The target was the tail terminator: MARPRLELQKILKDIVPNVYFQPPNNLQMAYPCIIYARDNMDVSYADNGPYRHAIRYEVTVIDQNPDSALVDQVALLPLASHNRFFTADNLNHDVFTLYF

The starting antibody Fv, with VH and VL each numbered sequentially, was: VH: EVQLQESGPSLVKPSQTLSLTCSVTGDSKSFIIWSWIRKFPGNKLEYMGYINYRGSTYYHPSLKSRISITRDTSKNQHYLQLSSVTTEDTATYYCANGGLDYWGEGTLVTVSA VL: DIVLTQSPATLSVTPGDSVSLSCRASQSVPLLLHWYQQKSHESPRLLIKYASFLASGIPSRFSGSGSGTDFTLSINSVETEDFGMYFCQQGLKLPFTFGGGTKLEIK

Structure prediction before any mutation:
């Protein structure tokens, strides 16, 4: 069984108040925030049985501050891997893969 | 595969500065936080602090006046300095990533006159 | 600091026994409780992340449960390679803190 997404939501809300799951492109979001989306199911974790598989999430920290402390807090989560950084609309984006 | 390896002197005299190096080899592009942890005699583990990829640091409050963590990105190394050591700083020192998924082999540092 | 209290301090068992190790946190750490194994002369090895998620390469005889303040690591049918120290660690607040450990020993 996959872990409930709402448990991940609670963990991310301890990092920042604005947390959005798979937001539509036109949503007006408040910053700083974390957005996250289901990315892909890792096949090797699925072979551990129905109660222990992990889901792969893409987790993005979005902050005007280029030295955002939120990036550190996500990087301190276990099974979080930093993939890339980019800037869009004067906002800094740090993208992670997280297995939960 | 990522490997972390601590190096430095195994014996330090009281009042001196303990200096250690962590060398990271393999594909560590996803690491953006480099941590130090120590284990005292008697099996007590203490998280000492970290440095991130932008050079910003966090230090355990009890160590803040004596600790320095720095890095050299060109060598893929990060460093621990702990000043004014006493025998209570005798421990095995480990480097690790942010999530504590990867640990070095550890190095025992004894503080003794 | 969040204090983690592990019990018992020592478990003496025969291979094949099933055991449970306890970790209690002084305040809620939702699922941000992780378990490590450390054998003699080795570095800590991650066993379980997020209370119950088995790390890559860890045998299925290991399992974790709990949330909030009360957490359990279980080993079903202990093998000789399992003897050593077990530590819990909270990842909610810096500084991260560790439990005092449970020693799993033969007999």

Every structure and outcome here reflects a computed view of the interface, not a laboratory measurement.

The first mutant paired VH N52Y with VL Y50L. VH N52 had hydrogen-bonded to target D72, while VL Y50 had lain against target I11, P78 and F100, with hydrogen bonds to R3 and the P78 backbone. The complex was predicted to hold together less tightly than the running best, then the starting design. VH Y52 touched target V71 and D72 without the hydrogen bond, and VL L50 reached only target F100. Either loss could have outweighed a new salt bridge between VH R54 and target D94.

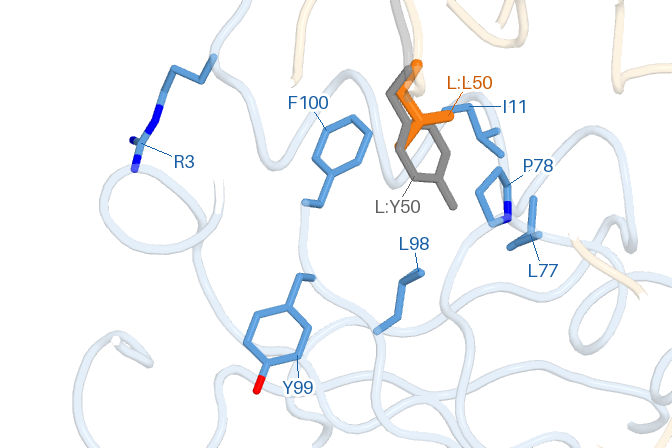
VL Y50L near target R3, I11, P78 and F100, with the old side chain gray, the new one orange and target residues blue. Dashes in these pictures mark polar contacts in a single prediction; the text follows the consensus of the predictions, so the two can differ.

VL Y50W and F53Y changed two aromatic residues in CDR-L2, where Y50 had covered target I11, P78 and F100, and F53 had rested on target R3 and A54. Predicted binding strength seemed level with the running best, and neither swap was kept. VL W50 retained that packing and added target L77 but lost the bond to the P78 backbone, while VL Y53 only grazed target R3. A large ring at VL 50 probably sufficed to cover this hydrophobic patch.

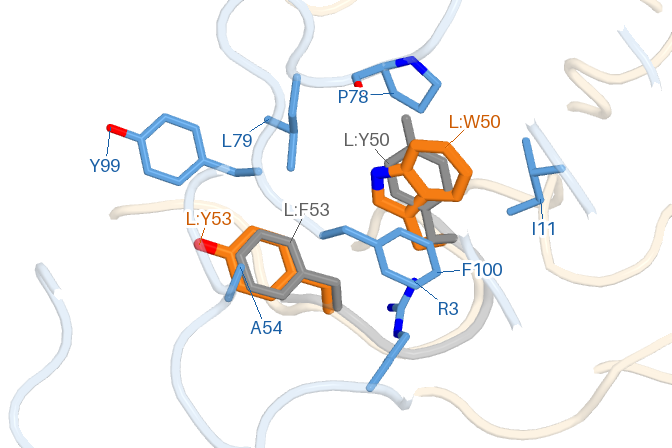
VL Y50W and F53Y with target R3, I11, A54, P78 and F100.

Next came VH I33H in CDR-H1 and VL L31K in CDR-L1. The isoleucine had sat against target D72, A75 and L76, and the leucine against target E7. This binder was predicted to engage the target far less readily. VH H33 kept those neighbours and hydrogen-bonded to target D72, but VL K31 only brushed target E7 and I11. VH N52 lost its packing on target D72, and VL Y50 and S52 lost their bonds to target R3. A polar ring may have suited the largely nonpolar helix face poorly, though the lysine could have shared the blame.

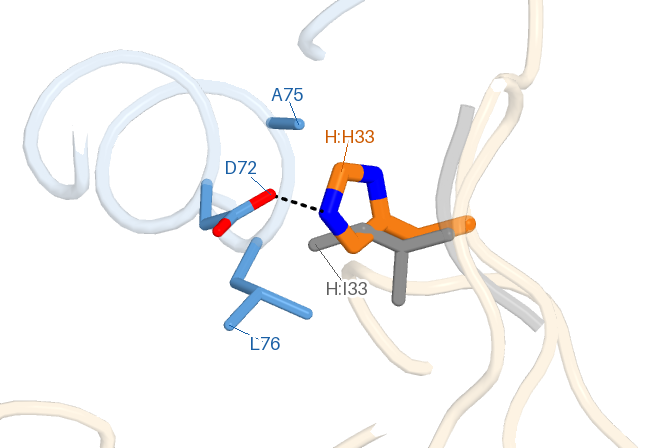
VH I33H beside target D72, A75 and L76.

VL P30L replaced a CDR-L1 proline that had only skimmed target D14. With this swap, predicted binding came out stronger, and the mutant became the running best. VL L30 settled against target I11 and VL L32 gained contact with target L77, although the VL Y50 backbone lost its bond to target R3. The likely benefit was wider hydrophobic coverage, perhaps helped by freeing the loop from proline's constraint.

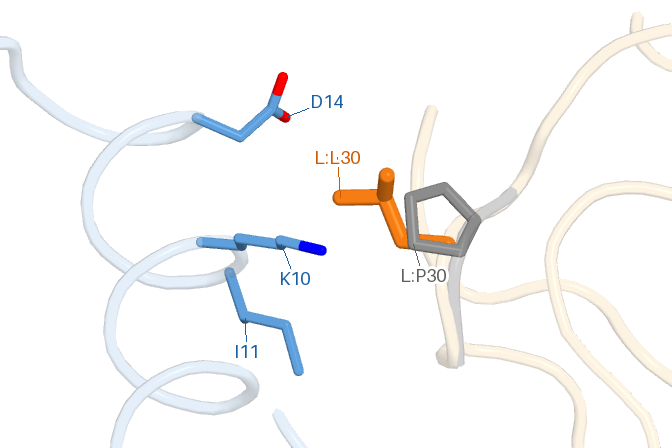
VL P30L beside target K10, I11 and D14.

VH R54W removed a CDR-H2 arginine that had formed a salt bridge with target D67 and a hydrogen bond to the S68 backbone. The modelled complex was about as tight as the running best, so the arginine stayed. The tryptophan lay against target V71, and VL F53 picked up target H53. New nonpolar contact may have offset the lost polar bonds.

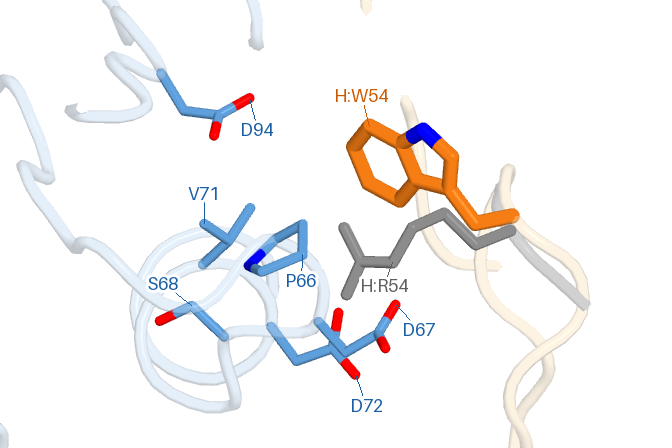
VH R54W with target P66, D67, S68 and V71.

VL L31K was then combined with VL F96I in CDR-L3. L31 had contacted target R3 and E7, and the phenylalanine had leaned on target L76. Predicted binding strength seemed lower than for the running best. VL K31 touched target E7 without forming a salt bridge, VL I96 scarcely reached target L76, and VL K49 left target P78. New contacts from VH Y53 to target D94 and VL L92 to target D14 apparently did not compensate. Thinner coverage of target L76 was a plausible cause, but neither swap was tested alone.

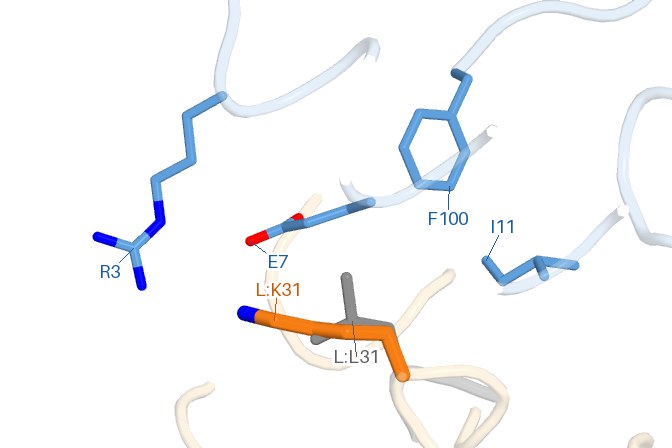
VL L31K with target R3, E7, I11 and F100.

VH R54I and VL F96P replaced the arginine bonded to target D67 and S68 and the ring resting on target L76. The binder was now expected to bind less readily. VH I54 kept only packing against target D67, and VL P96 made no lasting contact. Since tryptophan had replaced the arginine without a clear cost, suspicion fell more on losing the VL ring, although isoleucine might have compensated less well than tryptophan.

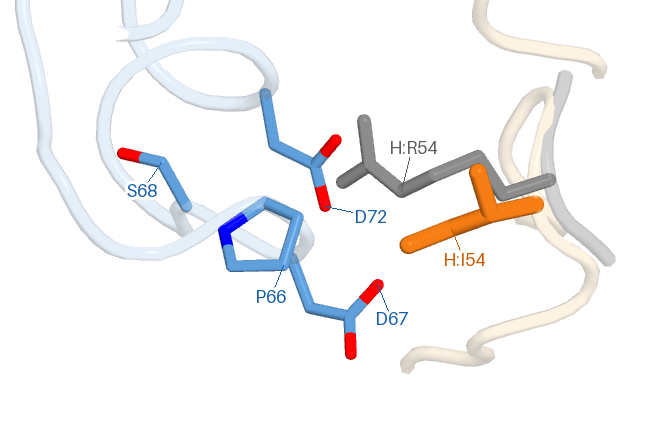
VH R54I with target P66, D67, S68 and D72.

VH G99M added a side chain in CDR-H3, where glycine had lightly touched target A75 through P78. With it, computed binding came out weaker than for the running best. The methionine lay against target L77, P78 and L79, and contacts appeared at target D94 and D14. However, VH S30 lost target S81 and its backbone bond to H82, and VH Y50 lost target L76. The added bulk probably shifted the binder off its established contacts.

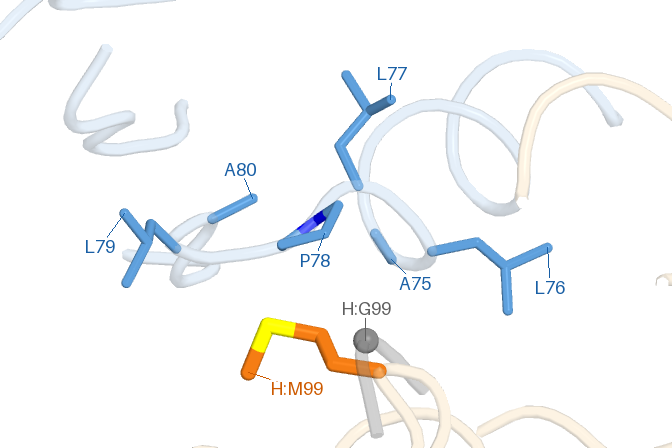
VH G99M beside target A75 through A80.

VL K49D reversed the charge of a framework residue that had rested against target P78 and L79. The complex was predicted to be about as tight as the running best, and the swap was not carried forward. The aspartate retained only target P78. With nonpolar partners at this spot, neither charge appeared to have an advantage.

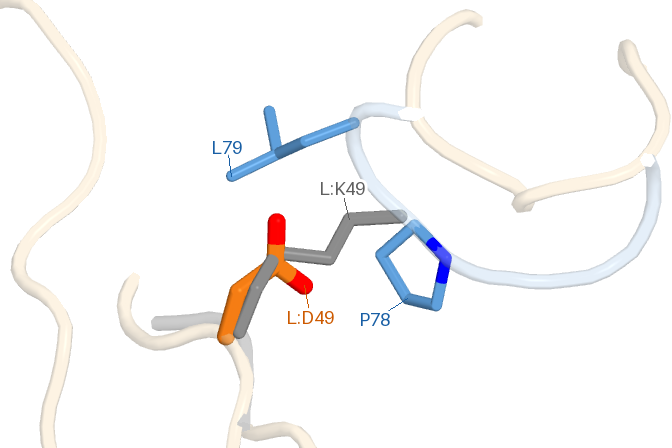
VL K49D beside target P78 and L79.

In CDR-L2, VL S52D and F53M replaced a serine hydrogen-bonded to target R3 and a ring touching target A54 and F100. Modelled binding strength seemed level with the running best, which stayed unchanged. VL D52 formed a salt bridge with target R3, and VL M53 spread over target R3, A54, L79 and F100. Meanwhile VH R54 lost its salt bridge with target D67, so gains and losses may have cancelled.

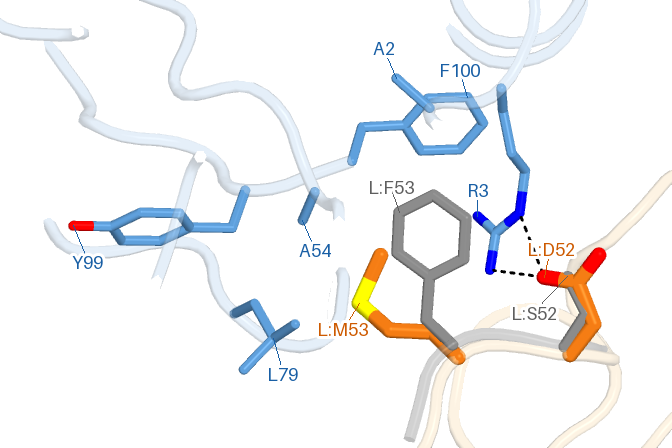
VL S52D and F53M with target R3, A54, L79 and F100.

VL L92V shortened a CDR-L3 leucine that had made only glancing contact with target D14. The binder was predicted to bind much as before, and the leucine was retained. Valine touched target D14 just as lightly, suggesting that neither side chain contributed much at this edge.

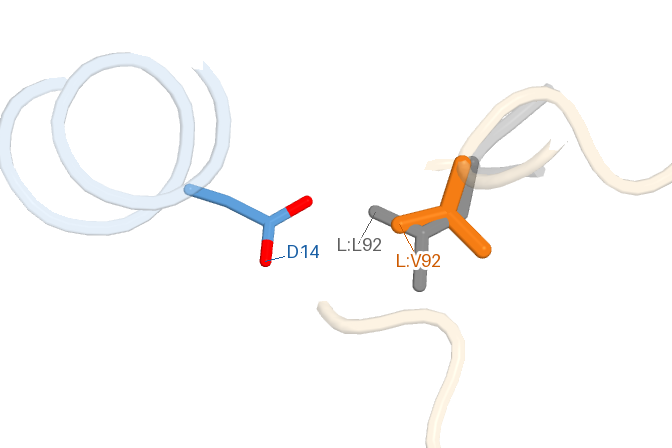
VL L92V beside target D14.

VL L54W enlarged a CDR-L2 residue that had just reached target Y51 and R52. With this swap, predicted binding came out weaker than for the running best. The tryptophan lay against target R52 and VH Y53 bonded to target D94, but VL L32 lost target L77. A peripheral gain may have come at the expense of a more useful hydrophobic contact.

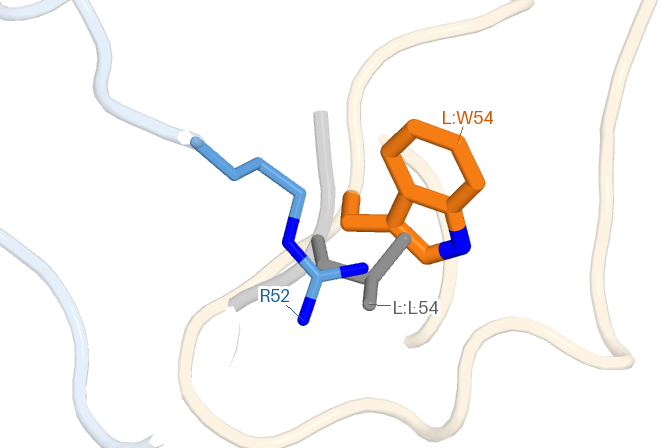
VL L54W beside target R52.

VL H34W put a larger ring in place of the CDR-L1 histidine that had sat on target P78. The modelled complex was less tight than the running best. Tryptophan still touched target P78 but gained no partner, and VL L32 again lost target L77. The site probably had little room for the extra bulk.

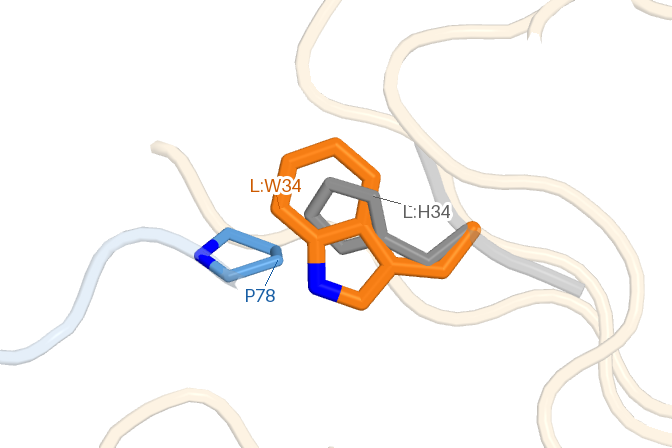
VL H34W beside target P78.

VH Y50L, in CDR-H2, came with VL F53Y. VH Y50 had hydrogen-bonded to target D72 and lain across D72 and L76, while VL F53 had touched target A54 and F100. Predicted binding strength seemed level with the running best, and both swaps were dropped. VH L50 kept only target L76, and VL Y53 met target A54 and L79. This particular bond to target D72 looked dispensable, unless the VL swap masked its loss.

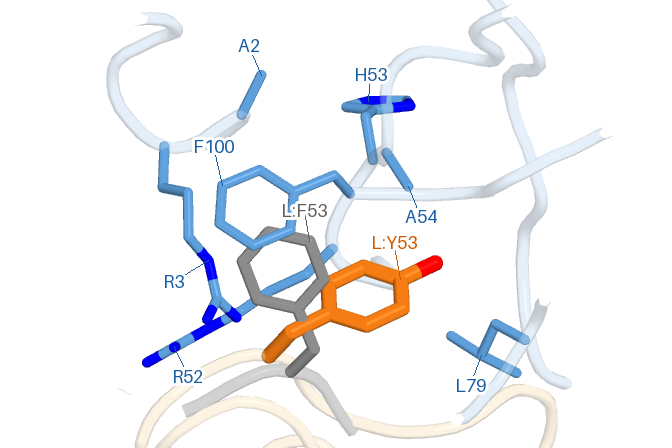
VL F53Y with target R3, A54, L79 and F100.

VH G98L replaced a CDR-H3 glycine that had made faint contact with target A75 and L76. The binder was predicted to engage the target far less readily. The complex could not be modelled in any reliable arrangement, so no contacts explained the result. Leucine may have lacked room against the helix, or the loop may have needed a backbone shape that favors glycine.

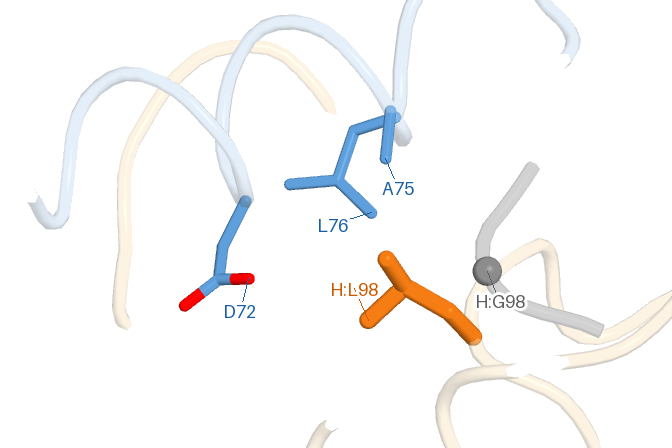
VH G98L with target D72, A75 and L76.

VH S30G in CDR-H1 was paired with VH S56R in CDR-H2. S30 had touched target S81 and bonded backbone to backbone with target H82, whereas VH S56 had no consistent partner. With these swaps, predicted binding came out stronger, and both joined VL P30L in the running best. VH G30 preserved the backbone bond, while VH R56 formed a salt bridge with target D72 and hydrogen bonds to the backbone of target D67 and S68. VH Y53 also bonded to target D94, though VL K49 lost target L79. An arginine reaching into this acidic region was the likelier source of the gain, but its effect was not isolated.

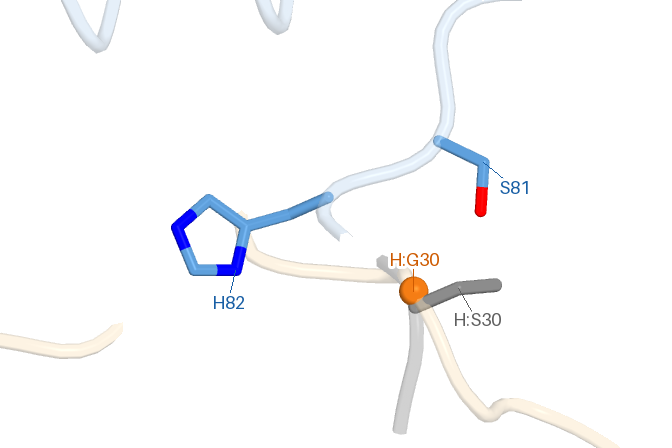
VH S30G beside target S81 and H82.

VL F53W and S56T altered CDR-L2, where F53 now lay against target P50, A54 and L79, and VL S56 skimmed target N48 and G49. The complex was predicted to be about as tight as the running best, so neither was kept. VL W53 covered target R52, A54, L79, Y99 and F100, VL T56 brushed target Y45, and VH R56 lost its bond to target S68. Broader contact from VL 53 again seemed to bring little net benefit.

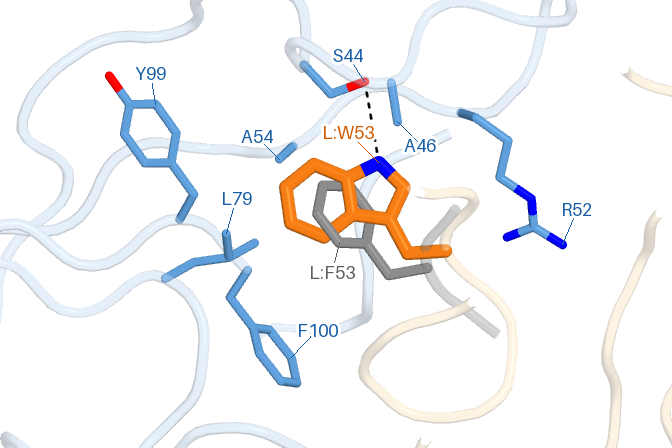
VL F53W with target R52, A54, L79, Y99 and F100.

VL L31V and K49L replaced the CDR-L1 leucine touching target E7 and the framework lysine touching target P78. The binder was predicted to bind more readily, and this mutant became the running best. VL L49 lay against target P78 and L79, VH D101 gained packing on target P78, and VL V31 only grazed target R3, E7, I11 and F100. Leucine plausibly matched the nonpolar loop better than lysine or aspartate had, although the smaller valine could also have eased the fit.

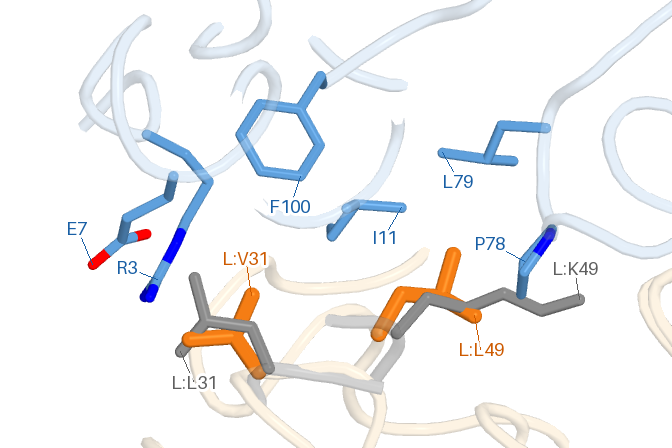
VL L31V and K49L with target R3, E7, I11, P78, L79 and F100.

That mutant was the best overall, carrying VH S30G and S56R with VL P30L, L31V and K49L. It was predicted to bind far better than the starting design, with a confidently modelled interface.

Its sequence was: VH: EVQLQESGPSLVKPSQTLSLTCSVTGDSKGFIIWSWIRKFPGNKLEYMGYINYRGRTYYHPSLKSRISITRDTSKNQHYLQLSSVTTEDTATYYCANGGLDYWGEGTLVTVSA VL: DIVLTQSPATLSVTPGDSVSLSCRASQSVLVLLHWYQQKSHESPRLLILYASFLASGIPSRFSGSGSGTDFTLSINSVETEDFGMYFCQQGLKLPFTFGGGTKLEIK

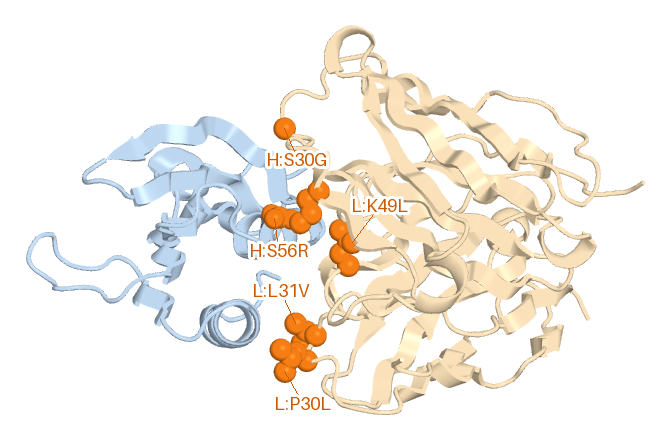
The whole final complex, with the target pale blue, the binder pale orange and side chains that differ from the start as orange spheres.

Overall, the predictions favored hydrophobic coverage of target I11, A75 through L79, and F100. In VL this came from leucines at 30, 32 and 49, the modest ring of H34, and aromatic residues at 50 and 96. In VH, I32 and I33 covered the helix around target A75. Of the retained swaps, only VL P30L was shown to improve predicted binding by itself.

Around target D67, D72 and D94, the predictions favored hydrogen-bond donors and positive charge, supplied by VH Y50, N52, Y53, R54 and R56, although VH 50 and 54 tolerated some nonpolar replacements. Backbone offered further anchors, with VH G30 bonding to target H82 and VH D101 to target L79. VL 52, 53, 56 and 92 accepted the swaps tried without a clear gain.

The predictions argued against bulk at VH G98 above all, and also at VH G99, VL H34 and VL L54. With less certainty, because the swaps came in pairs, they disfavored losing the ring at VL 50 or 96, lysine at VL 31, histidine at VH 33 and tyrosine at VH 52. They tended to reward new contacts that matched the local chemistry while leaving the central packing in place.